A single tryptophan ends the chain of the target, a STAS-like domain-containing protein from Bacteroidaceae. It lies at one edge of a site that also takes in a hydrophobic helix, an exposed strand and several arginines. All structures and binding effects described here come from computation, not measurement.

Target sequence: MEKRISVANLISTDVRSRSNADKIRDEICNAPKNVTLDFNGVVFISRSFTDELYSIMEHFSNVKVKIINTSDVVRNMMNAVKKGRANKRIRLKEKSEVMEFKDMESLSAFLSHW

Starting 66-residue minibinder: MKKLIKILFAKFPDPDDGDKYRVEIDKYQDGDNPTVIIDFYYGDKYIEAEFTKENGKWNLQYLEVQ

A model of the two together, with the target as the first chain:
């Protein structure tokens, strides 16, 4: 059985930030063995989203994920991220922390500890 | 990193109302220095910066402005 997912309809035509990949993770975690990610209508994907997409596909290695209808922009980002991942340290997704700050002052105050 | 962030983002004022600086701290199996990713919107542009710590010093690994 195959599940086809329209990325533009699921997320956006402009797929930005790593957290948007969580929507794809939710669709894959209970999916059949074959999933097709249809990128028709997607004009941009960020590096962080693309990196997380590869991490999701690696985590659910029992699911065959096929990617179709990528534009040149999307394909170039995917290829660039894939090359960079060849030497990447193993990330612990469950230990990742995500926070939001409304201005540079509050962001700077948080970063003072780093 | 605070100084580096102020220099890099000086051209971009704070995000519009309803948008925020998003900070993701990624940790790794090797237990070493985390990666910090900061992203936000400024008008129609998306800004994303990734920082890693090498030899006790934070370095910008990636900056996207689109």

The binder has one helix and four strands, the first of which pairs with the target strand running from Glu97 to Phe101. A script chooses the replacements, always in the binder, and each mutant is compared with the working design, the best so far.

## Mutant 1

With D14L+E24D, computed binding goes down. In the working design, binder Asp14 hydrogen-bonds to the backbone of target Met104, and binder Glu24 forms a salt bridge with target Arg18. Leucine cannot make that hydrogen bond and aspartate has less reach, but the mutant cannot be placed reliably, so neither explanation can be checked.

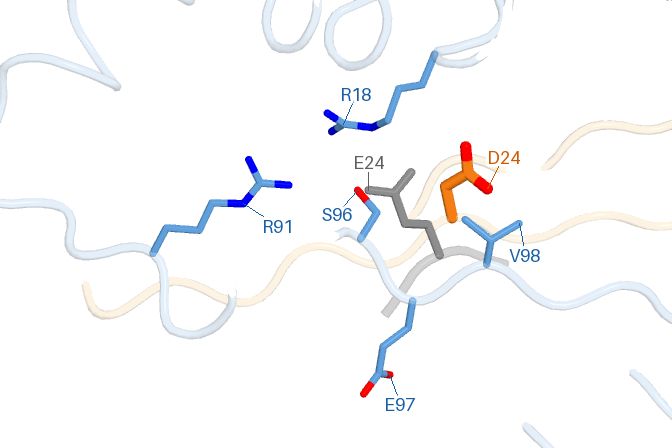
E24D near target Arg18, Ser96 and Val98, with the old side chain gray, the new one orange and target residues blue. The close-ups each come from a single predicted structure, whose polar contacts are dashed; the discussion ignores those that don't recur across predictions.

## Mutant 2

Y28N comes out behind in the prediction. Binder Tyr28, in the first strand, lies against the target loop of Arg89, Ile90 and Arg91. The mutant's position is uncertain, but small, polar asparagine probably cannot cover that surface as a ring does.

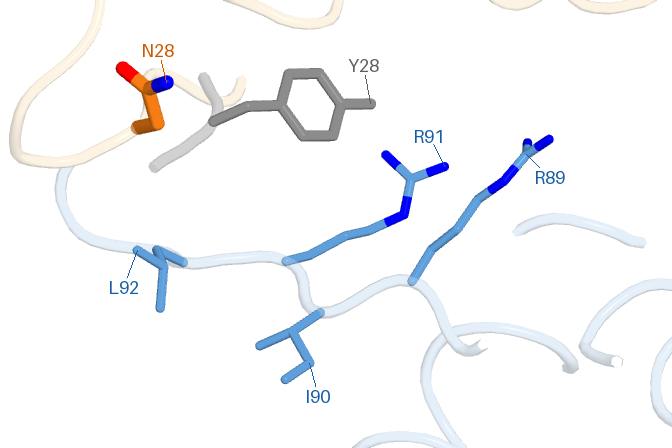
Y28N beside target Arg89, Ile90 and Arg91.

## Mutant 3

E24K+Q29M+D44E leaves predicted affinity about level and is not kept. Binder Lys24 gives up the salt bridge to target Arg18 and rests on Ser96 and Val98, suggesting that this bridge is dispensable. Binder Met29 preserves the backbone hydrogen bond to target Ile90, while loop position 44 goes from grazing target Arg16 to having no lasting contact.

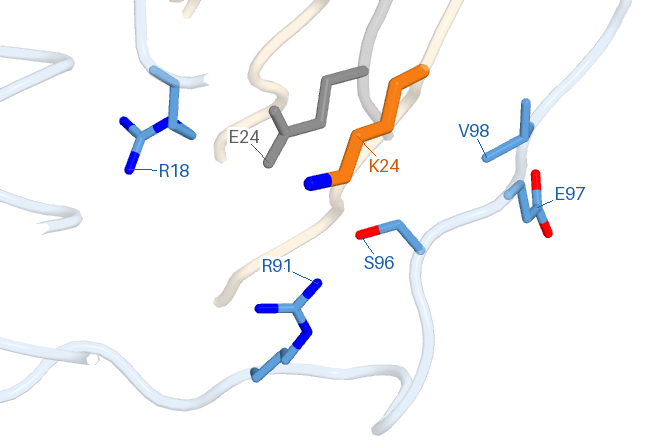
E24K with target Arg18, Ser96 and Val98.

## Mutant 4

For K45W, computed binding is essentially unchanged, and the working design stands. Binder Lys45, in the third strand, only brushes target Arg16. Trp45 hydrogen-bonds to it through the backbone, which requires no indole ring, and elsewhere binder Asp14 loses its hydrogen bond to target Met104.

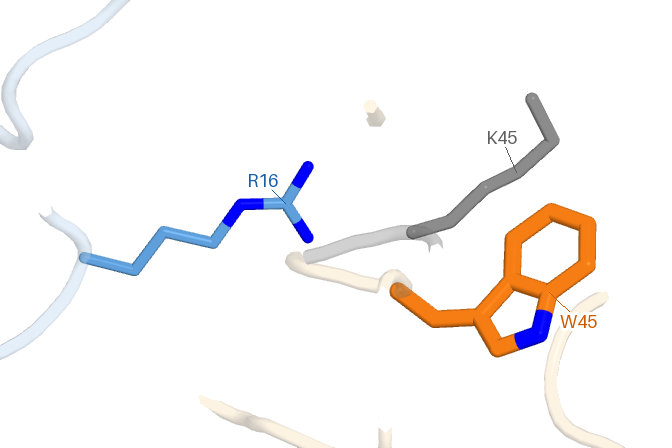
K45W near target Arg16, with the old binder overlaid on the new pose.

## Mutant 5

Predicted affinity falls with Y28L, and no dependable complex emerges. Leucine is hydrophobic but lacks the flat face that binder Tyr28 presents to target Arg89, Ile90 and Arg91. Together with the asparagine result, this suggests that the loop prefers an aromatic ring.

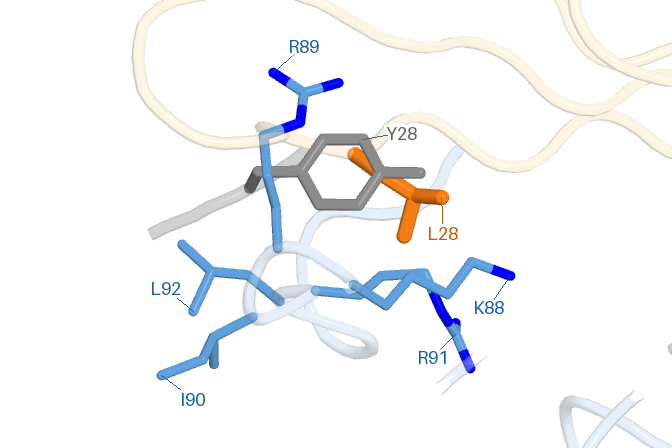
Y28L overlaid on the earlier pose, beside target Arg89, Ile90 and Arg91.

## Mutant 6

Y28W+E48D comes out roughly even in the prediction and is not adopted. Binder Trp28 covers the same target residues as tyrosine, consistent with an aromatic preference. In the binder's third strand, Asp48 trades the glutamate's hydrogen bonds with target Ser48 for a salt bridge to Arg47 and contact with Met77.

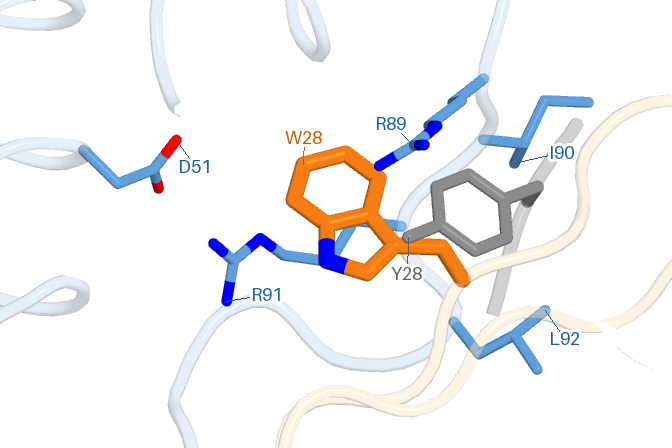
Y28W against target Arg89, Ile90 and Arg91, with the old binder overlaid on the new pose.

## Mutant 7

Y21W+Y46R is expected to be a weaker binder. Binder Tyr21 pairs its backbone with target Phe101 and nestles among Phe101, Asp103, Met104 and Leu107, while binder Tyr46 rests on target Arg16 and Ser46. Tryptophan may crowd the first spot and arginine may repel Arg16, but the modelled complex is too uncertain to tell.

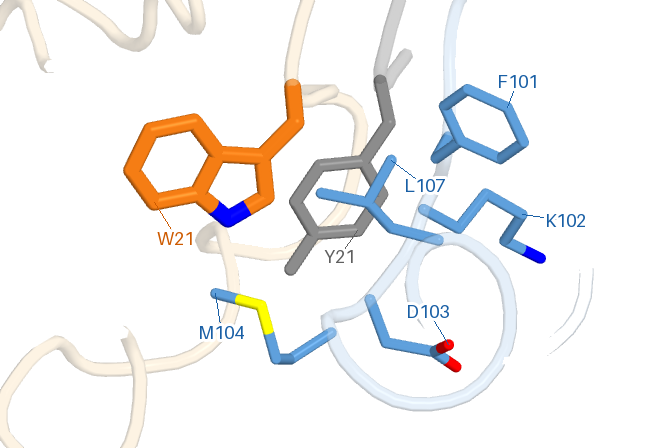
Y21W among target Phe101, Asp103, Met104 and Leu107.

## Mutant 8

Computed binding goes up with K27R+E48H, which becomes the working design. Binder Arg27, in the first strand, retains the lysine's backbone bond to target Leu92 and salt bridge to Glu97, but leans on Leu92 instead of Lys95. Binder His48 leaves target Ser48 to hydrogen-bond with Arg47. The whole binder also shifts, so the gain cannot be assigned to one contact.

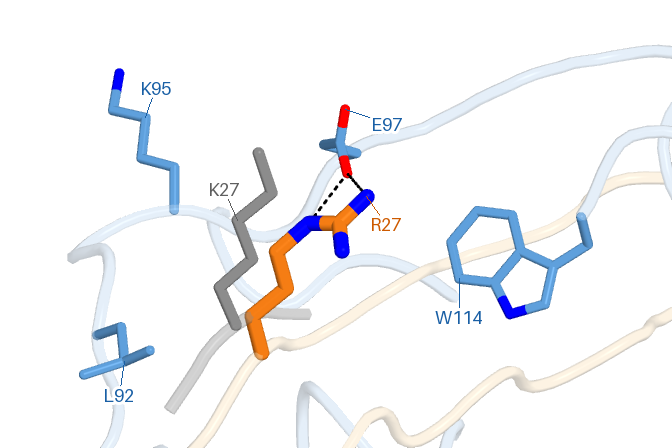
K27R with target Leu92, Lys95 and Glu97.

## Mutant 9

K20Y+Y41H+H48S comes out ahead in the prediction, and all three replacements are carried forward. In the binder's second strand, His41 leaves the tyrosine's place by target Phe44 and Ser46 and hydrogen-bonds to Arg16, which an uncharged imidazole can do as an acceptor. Binder Tyr20 loses the lysine's salt bridge to target Glu100 but still lies against it, and binder Ser48 hardly reaches target Arg47. His41 is a plausible, though not isolated, source of the gain.

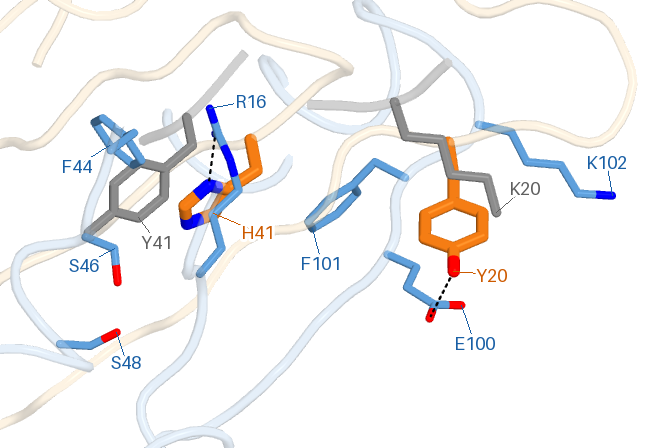
K20Y and Y41H with target Arg16, Phe44, Ser46 and Glu100.

## Mutant 10

With F9K+H41Y, predicted affinity falls, so the working design is retained. Lys9, in the binder's helix, touches target Met104 as phenylalanine did. Binder Tyr41 gains hydrogen bonds to target Ser17 and Ser46 but lacks histidine's bond to Arg16. This again hints that histidine suits position 41, although Lys9 may share responsibility.

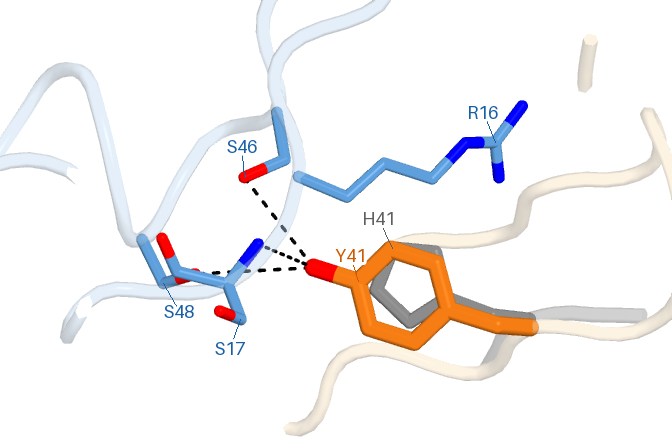
H41Y near target Arg16, Ser17 and Ser46.

## Mutant 11

Computed binding goes down sharply for D19Q+Y21N+T35W. Binder Asn21 keeps the backbone bond to target Phe101 but loses the ring's packing against Phe101, Asp103, Met104 and Leu107, the likeliest cause of the drop. Binder position 19 loses only a marginal contact with target Lys102, and binder Trp35 adds packing on target Arg89.

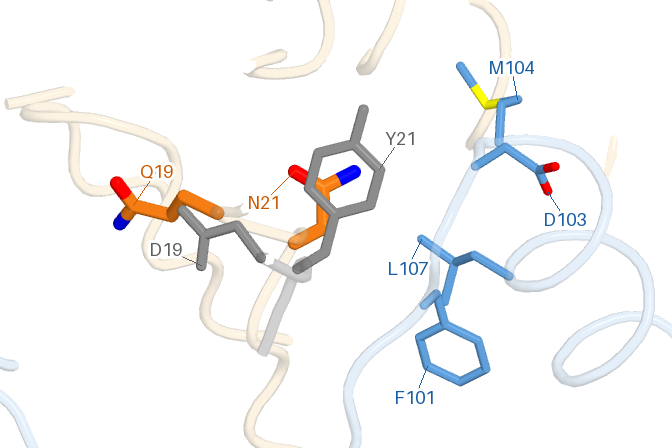
Y21N and D19Q, with target Phe101, Asp103, Met104 and Leu107.

## Mutant 12

I38M is expected to be a stronger binder and takes over as the working design. Ile38, in the binder's second strand, scarcely reaches target Leu111, whereas methionine settles against both Leu111 and Trp114. Since nothing else is replaced, the gain belongs to this position, probably because the longer side chain fills the hydrophobic patch better.

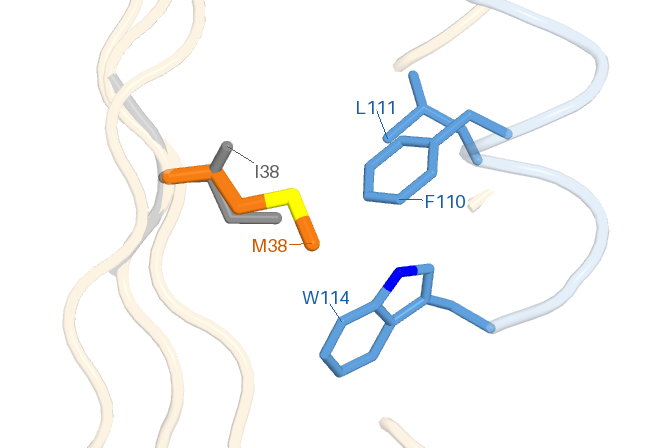
I38M beside target Leu111 and Trp114.

## Mutant 13

Predicted affinity rises with M38F+Y62D+E64I, and the set is kept. Binder Phe38 maintains the contacts with target Leu111 and Trp114. In the binder's fourth strand, Asp62 forms a salt bridge with target Arg47 where tyrosine had no stable partner, and Ile64 meets target Met77, which glutamate only skimmed. Each pairing is chemically reasonable, but their contributions cannot be separated.

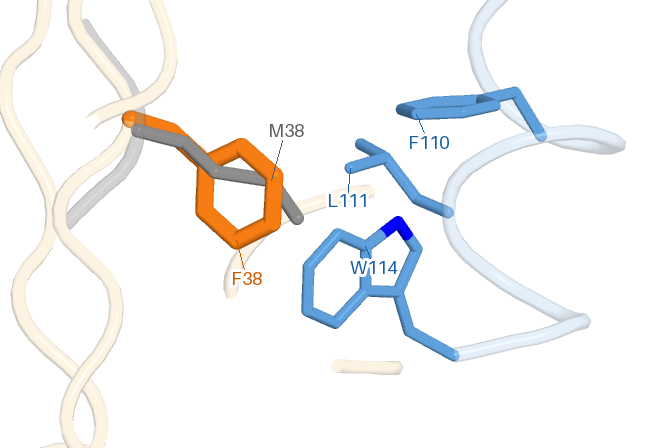
M38F beside target Leu111 and Trp114.

## Mutant 14

M1Q+D39K comes out far behind in the prediction, with no trustworthy placement on the target. In the working design, binder Met1 lies on target Leu111 and Trp114, and binder Asp39 hydrogen-bonds to target Ser48. Glutamine is less suited to the hydrophobic patch, and lysine would bring positive charge near target Arg18 and Arg47. Either could account for the loss.

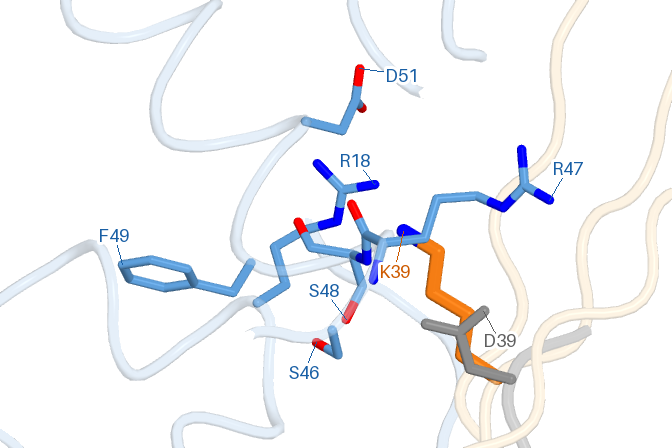
D39K overlaid on the earlier pose, near target Arg18, Arg47 and Ser48.

## Mutant 15

For F9R+E50D, computed binding goes up, and both replacements enter the working design. Binder Arg9 stays against target Met104 and adds a hydrogen bond to Ser108, which neither phenylalanine nor lysine made. Asp50, in the binder's third strand, keeps the salt bridge to target Arg89 but loses the one to Arg47. The new hydrogen bond is the more evident, though unconfirmed, explanation.

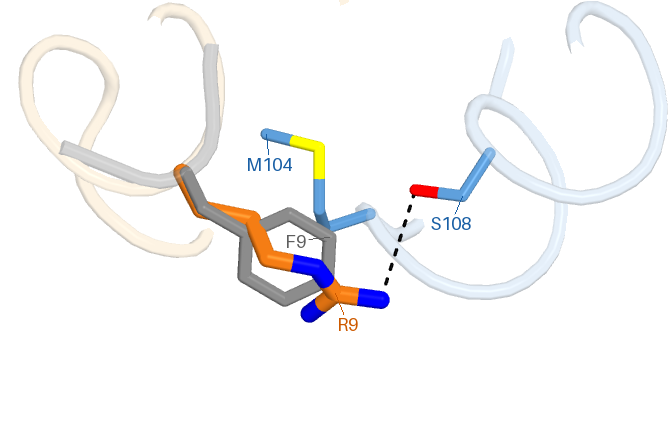
F9R with target Met104 and Ser108.

## Mutant 16

Predicted affinity falls steeply with K3E+D44N, which is discarded. Binder position 3 has no persistent target contact before or after. Binder Asn44 loses the backbone hydrogen bond that aspartate made to target Arg16, and elsewhere binder Tyr20 loses its bond to target Glu100. These changes do not readily explain so large a drop.

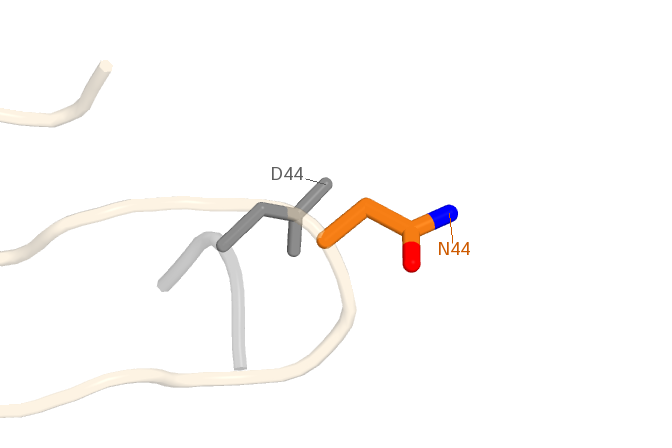
D44N, with the old binder overlaid on the new pose and no target residue close enough to draw.

## The resulting design

Mutant 15 is the best overall, carrying F9R+K20Y+K27R+I38F+Y41H+E48S+E50D+Y62D+E64I. It is expected to be a much stronger binder than the starting design, and its interface is modelled with confidence.

Final sequence: MKKLIKILRAKFPDPDDGDYYRVEIDRYQDGDNPTVIFDFHYGDKYISADFTKENGKWNLQDLIVQ

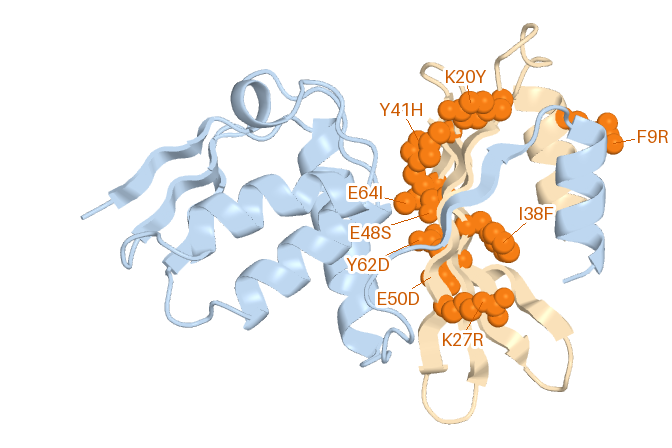
The final complex, with the target pale blue, the binder pale orange and side chains that differ from the start as orange spheres.

## What the predictions favor

The predictions favor a binder strand that pairs with the target backbone from Glu97 to Phe101 and continues along Ile90 and Leu92. Aromatic rings flank this pairing. Binder position 28 takes tyrosine, or apparently tryptophan, against target Arg89 to Arg91, while asparagine and leucine lower computed binding. Tyrosine appears best at binder position 21, beside target Phe101, Met104 and Leu107, although its alternatives appear only alongside other replacements.

Target Leu111 and Trp114 favor a long or large hydrophobic side chain, methionine or phenylalanine, at binder position 38. With less certainty, the predictions also favor binder Arg9 by target Ser108, Arg27 by target Leu92 and Ile64 on target Met77.

The target's arginines are best met by acids and hydrogen-bond acceptors: binder His41 at Arg16, Asp39 at Arg47 and Asp50 at Arg89. Positive charge at binder positions 39 and 46, a polar residue at position 1, and the K3E+D44N pair are best avoided, although each is seen only in a double replacement that lowers predicted affinity.